Scientist: The target is fatty acid binding protein 10b, liver basic, from the lamprey family Petromyzontidae, and the binder is a nanobody. What surface does the binder cover? These are the two starting sequences, each numbered straight along its chain.

Target: MAFNGKWKLISTDNYDEFMKICKFPDDVIAKGRDAVTETTIEQTGDKFVVKAVTNGKEVVNSFTLGQETSLTGTLGTSAKCIAVLEGGKLIYKVDKLTHTQEVKGDELIENVTAGNVTMIRKHKRVA

Starting nanobody: QVQLQESGGGLVQAGGSLRLSCAVSGSISSFYTMDWYRQAPGKQRELVASLTSSGSTNYADSVKGRFTITRDNAKNTVYLQMNSLKPEDTAVYYCHAAFLLLISLFMDYGYWGQGTQVTVSS

Colleague: It covers one face of a lipid carrier's barrel, mostly with CDR3. One patch is the helical region with its loop, including M19, F24, P25, D27 and K31. Another is the turn from G73 to T77. Between them lie strands with nonpolar residues such as L71 and V94, plus charged ones such as D95, E110 and R121. Structures and rankings here are all computed; no affinity has been measured.

Scientist: Then the starting design is the baseline. The first mutant is Y32D/F106W. Y32, in CDR1, touches the target's T77, A79 and D95. F106, in CDR3, lies against L71, T72, G73 and A79. Does Y32D/F106W leave binding intact?

Colleague: No, it is predicted to impair binding, so the baseline stays. The model places neither new side chain reliably. Losing the aromatic ring at 32 is a plausible cost, but the pair doesn't show what W106 does alone.

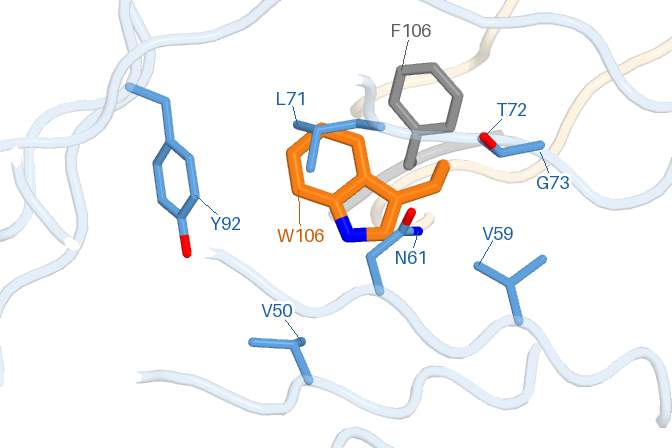
Close-up of F106W, with the old side chain in gray, the new one in orange and target residues including L71, T72 and Y92 in blue. Only one of the repeated predictions is pictured each time, with dashes for its possible hydrogen bonds; a bond that most other predictions lack is treated as absent in the text.

Scientist: Next is L105R/D108S/Y111F, all in CDR3. L105 touches the target's V50 and Y92. D108 hydrogen-bonds along the turn from T74 to T77, and Y111 hydrogen-bonds to D27. Hey, good idea or bad idea for binding?

Colleague: Bad idea; predicted binding drops, and the baseline holds. None of the three gets a dependable position. S108 gives up the acid group that bonded to the turn, which probably hurts, though the other two substitutions may share the blame.

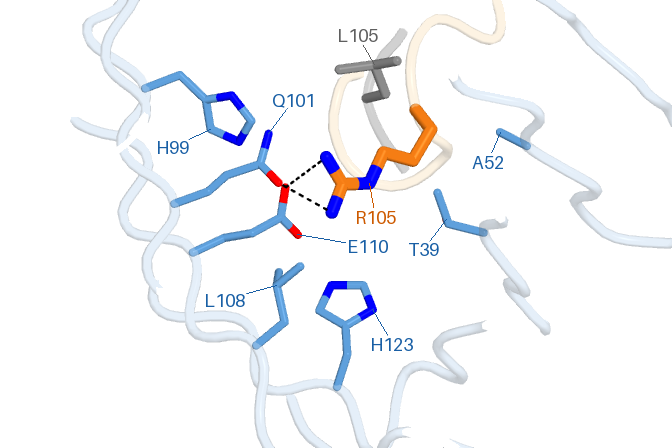
Close-up of L105R beside the target's A52, H99, Q101 and E110.

Scientist: Y32D returns in Y32D/S53N/S104Q. Besides Y32's contacts, the baseline has S53, in CDR2, hydrogen-bonded to the target's D95, and S104, in CDR3, hydrogen-bonded to R121. What's the effect on binding?

Colleague: Negative, by prediction, and the baseline is unchanged. The new side chains are again left without a clear placement. D32 replaces a ring with an acid near the target's D95, a likely handicap. The effects of N53 and Q104 can't be separated from it.

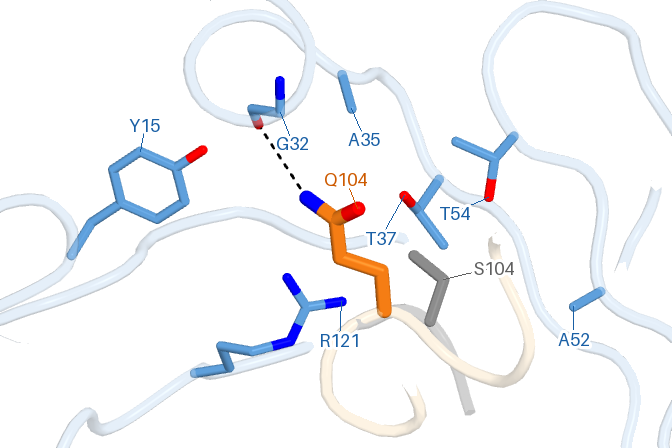
Close-up of S104Q near the target's Y15, T54 and R121.

Scientist: Y32N/S53N/L101F puts an uncharged residue at 32. L101, in CDR3, sits against the target's M19 and F24; Y32 and S53 have the contacts already described. Keep or toss, binding-wise?

Colleague: Toss; binding is expected to worsen, so the baseline remains. The modelled contacts are too uncertain to read. N32 carries no charge, so the missing ring may matter more at 32 than the acid did, but F101 and N53 are also in play.

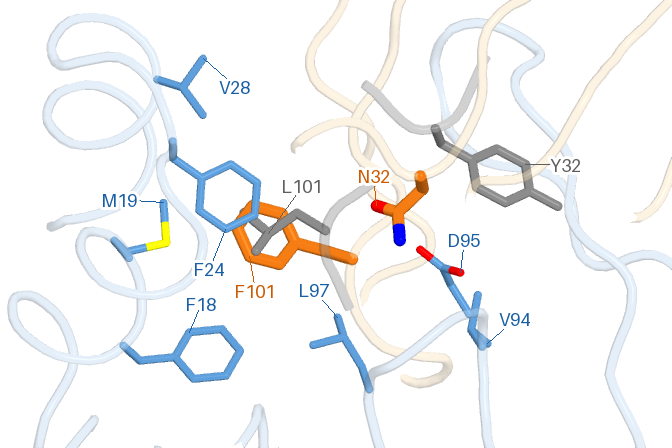
Close-up of L101F and Y32N, with the target's F18, M19, F24 and D95.

Scientist: Now L102Y/L105K/D108L, all in CDR3. L102 touches the target's V94, L97 and H99, L105 touches V50 and Y92, and D108 holds the turn. Explain how this mutant changes binding.

Colleague: It erodes binding, the model predicts, and the baseline carries on. No new contact can be trusted. Leucine's side chain cannot make the hydrogen bonds D108 makes, a probable part of the loss.

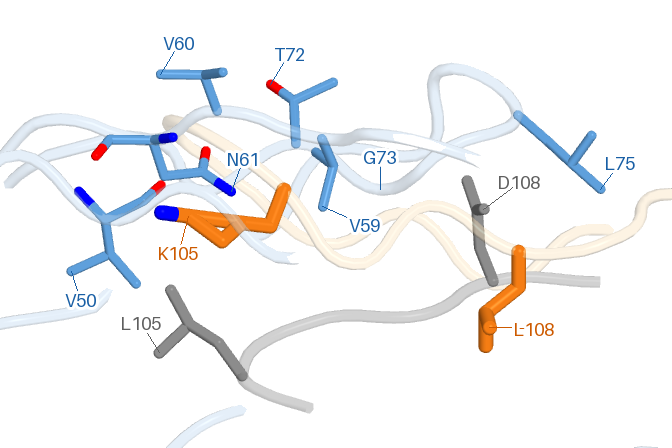
Close-up of D108L and L105K, laid onto the earlier design's pose, near the target's V50, N61, G73 and L75.

Scientist: S30K/F99R/I103T: S30, in CDR1, lightly meets the target's C22 and K23. In CDR3, F99 rests on F24 and P25, and I103 on M119 and R121. Does it leave binding intact?

Colleague: No, it is predicted to impair binding badly, and the baseline stands. All three new residues lack a convincing position. Two extra positive charges near the target's K23 would likely repel it; what T103 contributes is unclear.

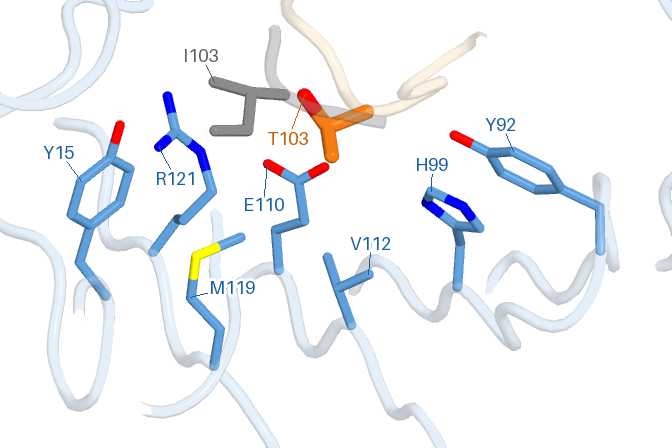
Close-up of I103T beside the target's H99, E110, M119 and R121.

Scientist: F99Y/I103T/L105A tries T103 in other company. The old F99 touches the target's F24 and P25, I103 touches M119 and R121, and L105 touches V50 and Y92. Hey, good idea or bad idea for binding?

Colleague: Good idea: predicted affinity rises, and this mutant becomes the baseline. Y99 keeps F24 and P25, T103 keeps R121, and A105 makes only light contacts. F106 now reaches V50, V59 and N61, perhaps because the smaller A105 leaves it room. In exchange, Y32 loses T77 and S104 loses its bond to R121.

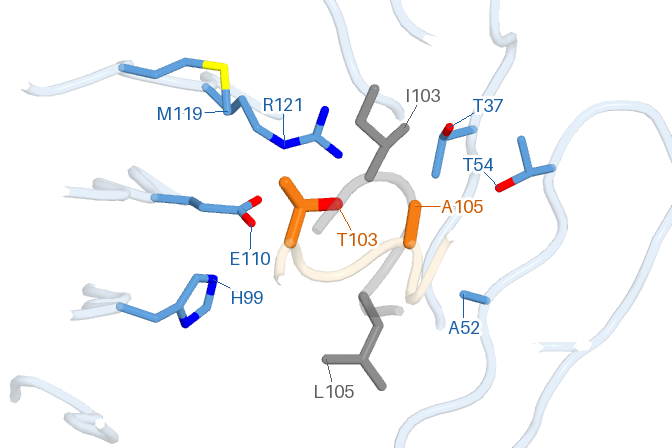
Close-up of L105A and I103T, with the old binder laid onto the new pose, near the target's T37, T54, M119 and R121.

Scientist: On that baseline, S27V/D108G. S27, in CDR1, touches the target's K23, and D108 still hydrogen-bonds along the turn. What's the effect on binding?

Colleague: Negative, according to the model, so the baseline is kept. V27 only grazes K23. G108 retains a single backbone hydrogen bond, to T74, and F106 adds another there through its own backbone. Losing D108's side-chain bonds is the likelier cause.

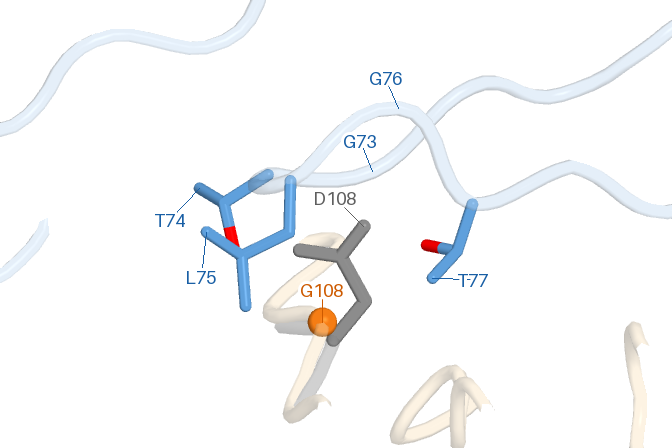
Close-up of D108G at the target's turn, from G73 to T77.

Scientist: F106S/Y111K, both in CDR3. F106 now lies among the target's V50, V59, N61 and L71, while Y111 hydrogen-bonds to D27 and rests against it. Keep or toss, binding-wise?

Colleague: Toss; predicted binding worsens sharply, and the baseline doesn't move. Neither replacement is placed with confidence. Serine is probably too small and polar to stand in for a ring among those nonpolar residues. K111's charge ought to suit D27, yet it doesn't rescue the mutant.

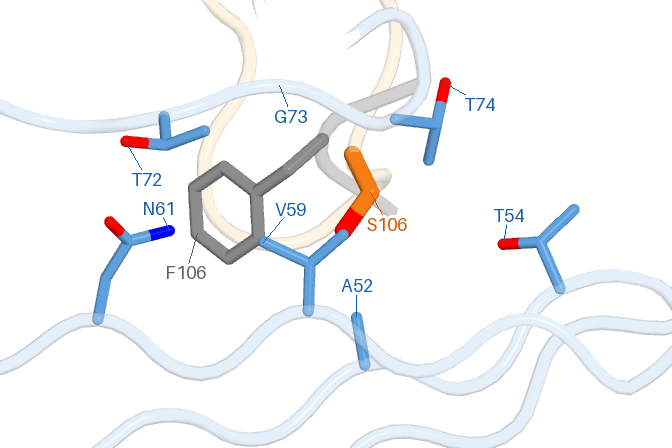
Close-up of F106S near the target's A52, V59, N61 and T74.

Scientist: S104Y/F106Y, then. S104 hydrogen-bonds to the target's E110 through both backbone and side chain; F106 is as before. Explain how it changes binding.

Colleague: It erodes binding, by prediction, leaving the baseline in place. Y104 lies against Y15 and R121, and its backbone bonds to T54, not E110. Y106 keeps V59 and L71 but loses V50 and N61. The lost E110 bonds may outweigh the new contacts.

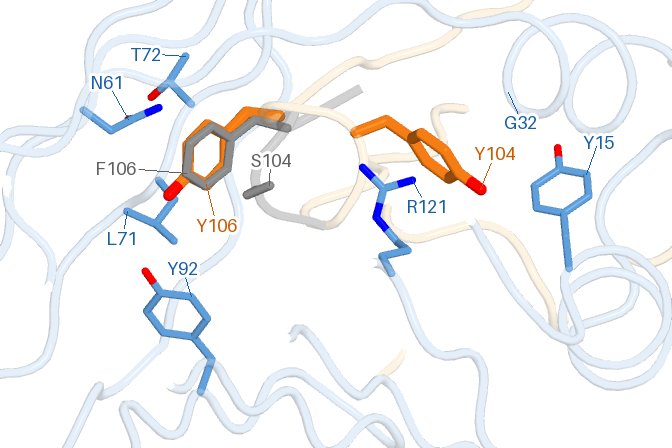
Close-up of F106Y and S104Y, with the target's Y15, L71, Y92 and R121.

Scientist: S54K/Y109Q: S54, in CDR2, only brushes the target's D95, while Y109, in CDR3, touches V28 and K31. Does it leave binding intact?

Colleague: Yes, essentially untouched in the predictions, so the baseline isn't replaced. K54 now rests against D95, and Q109 keeps V28 but drops K31. The opposite charges of K54 and D95 may offset what Q109 gives up.

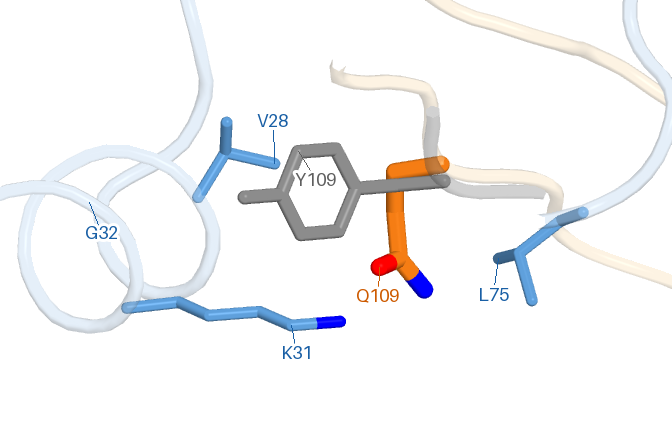
Close-up of Y109Q beside the target's V28, K31 and L75.

Scientist: Y99E/F106L removes two CDR3 rings. Y99 touches the target's F24 and P25, and F106 touches V50, V59, N61 and L71. Hey, good idea or bad idea for binding?

Colleague: Bad idea; predicted binding drops steeply, and the baseline survives. Neither new side chain has a believable pose. E99 puts a charge where the neighbors are nonpolar, a likely penalty, but L106's share can't be split off.

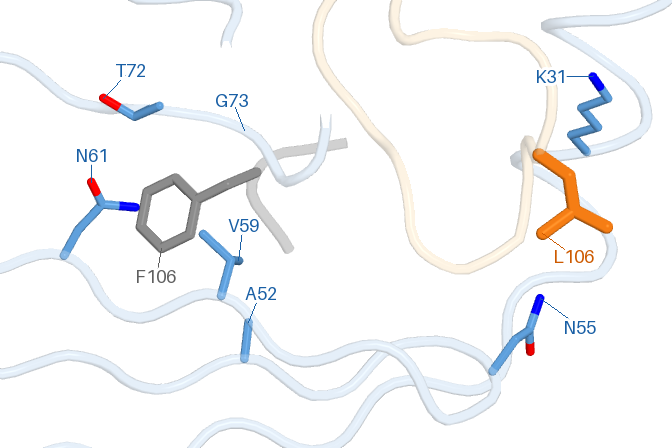
Close-up of F106L, laid onto the earlier design's pose, near the target's A52, V59, N61 and T72.

Scientist: M34L/L102P/F106W brings W106 back. M34, in CDR1, has no steady contact with the target. L102 touches V94 and L97, and F106 is unchanged. What's the effect on binding?

Colleague: Positive, as modelled, and this is the new baseline. P102 keeps V94 and L97 and adds backbone hydrogen bonds to Y92 and H99. W106 lies against L71, T72, Y92 and V94, and its side chain hydrogen-bonds to L71's backbone. That broad ring with a polar group plausibly helps. L34 still has no steady contact.

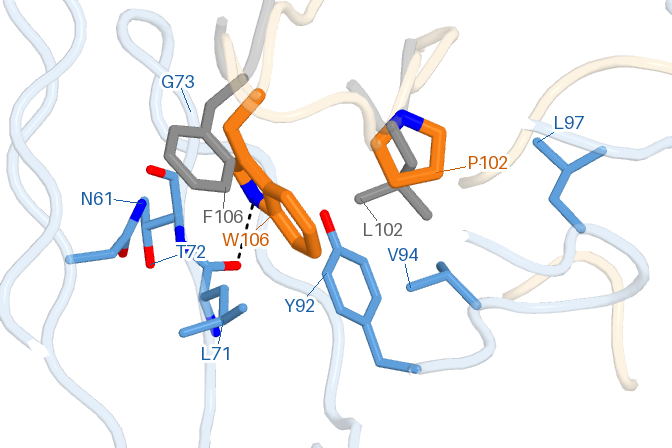
Close-up of F106W and L102P with the target's L71, T72, Y92, V94 and L97.

Scientist: Y32S/A105G/Y109L. Y32 now touches the target's A79, V94 and D95, A105 makes light contacts around T54 and V59, and Y109 touches V28 and K31. Keep or toss, binding-wise?

Colleague: Toss; binding is predicted to worsen greatly, so the baseline stays put. S32 only skims T77 and D95, G105 loses its slight touch on R121, and L109 keeps both of its contacts. S30 also loses K23. The missing ring at 32 is the likeliest culprit, though not an isolated one.

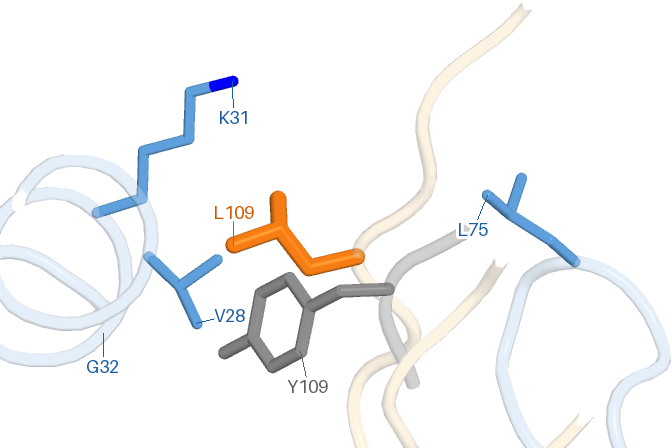
Close-up of Y109L beside the target's V28, K31 and L75.

Scientist: A98K/L101M, both in CDR3. A98 lightly meets the target's T77; L101 touches F18, M19 and F24. Explain how it changes binding.

Colleague: It boosts binding, the model predicts, and becomes the baseline. K98 lightly meets L75, G76 and T77, while M101 keeps only M19. Y32 gains S78 and P102 gains F18, but P102 loses V94 and its bond to Y92. These mixed changes don't clearly explain the gain.

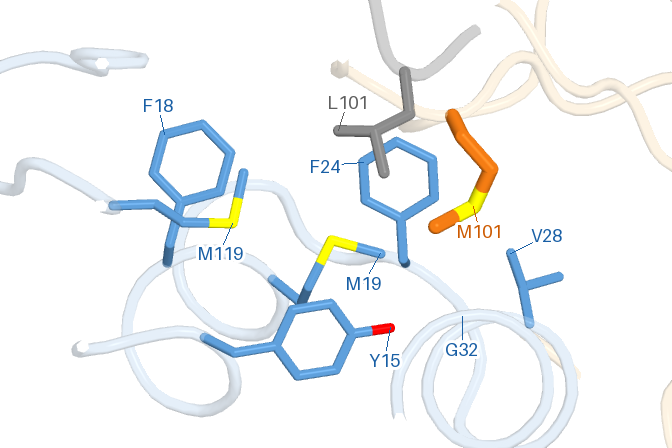
Close-up of L101M with the target's F18, M19, F24 and M119.

Scientist: So which design is best overall?

Colleague: That last one, predicted to be far better than the start, with a moderately confident interface. It carries M34L, A98K, F99Y, L101M, L102P, I103T, L105A and F106W.

Best design: QVQLQESGGGLVQAGGSLRLSCAVSGSISSFYTLDWYRQAPGKQRELVASLTSSGSTNYADSVKGRFTITRDNAKNTVYLQMNSLKPEDTAVYYCHAKYLMPTSAWMDYGYWGQGTQVTVSS

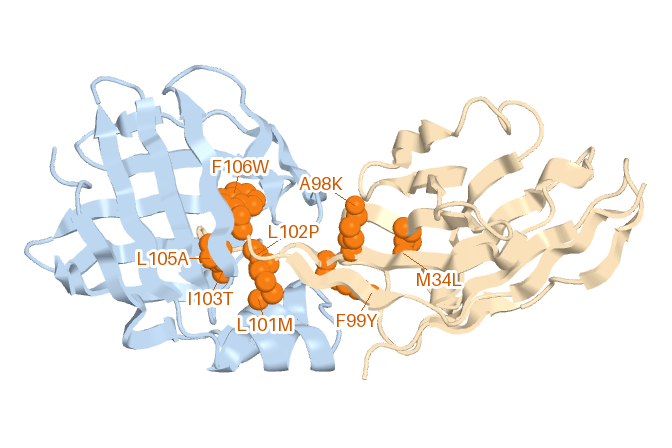
The whole complex, with the target in pale blue, the binder in pale orange and the side chains that differ from the start as orange spheres.

Scientist: What does this target want from a binder?

Colleague: The predictions favor an acid at 108: S, L and G all lose there, always in company, and D108 hydrogen-bonds along the target's turn. They favor an aromatic at 99 against P25 and its neighbors, since R and E both sit in heavily losing mutants. At 32, keep tyrosine; D, N and S all appear in losing mutants.

At 106, a large ring suits the nonpolar strands. S, L and Y fall in losing mutants, and W appears in one loser and one winner, so its benefit may depend on its partners, perhaps including a small A105. At 105, alanine fits a winning mutant, while R, K and G appear in losing ones.

Small S104, bonded to E110, looks worth keeping over Q or Y, and Y111, beside D27, over F or K. P102 and M101 come with gains, but neither is tested alone. Position 109 is less clear: Q is tolerated alongside K54, while L sits in a poor mutant despite keeping its contacts.

Above all, avoid charges against the F24 and P25 patch, extra positive charge near K23, and anything that costs D108 its bonds to the turn.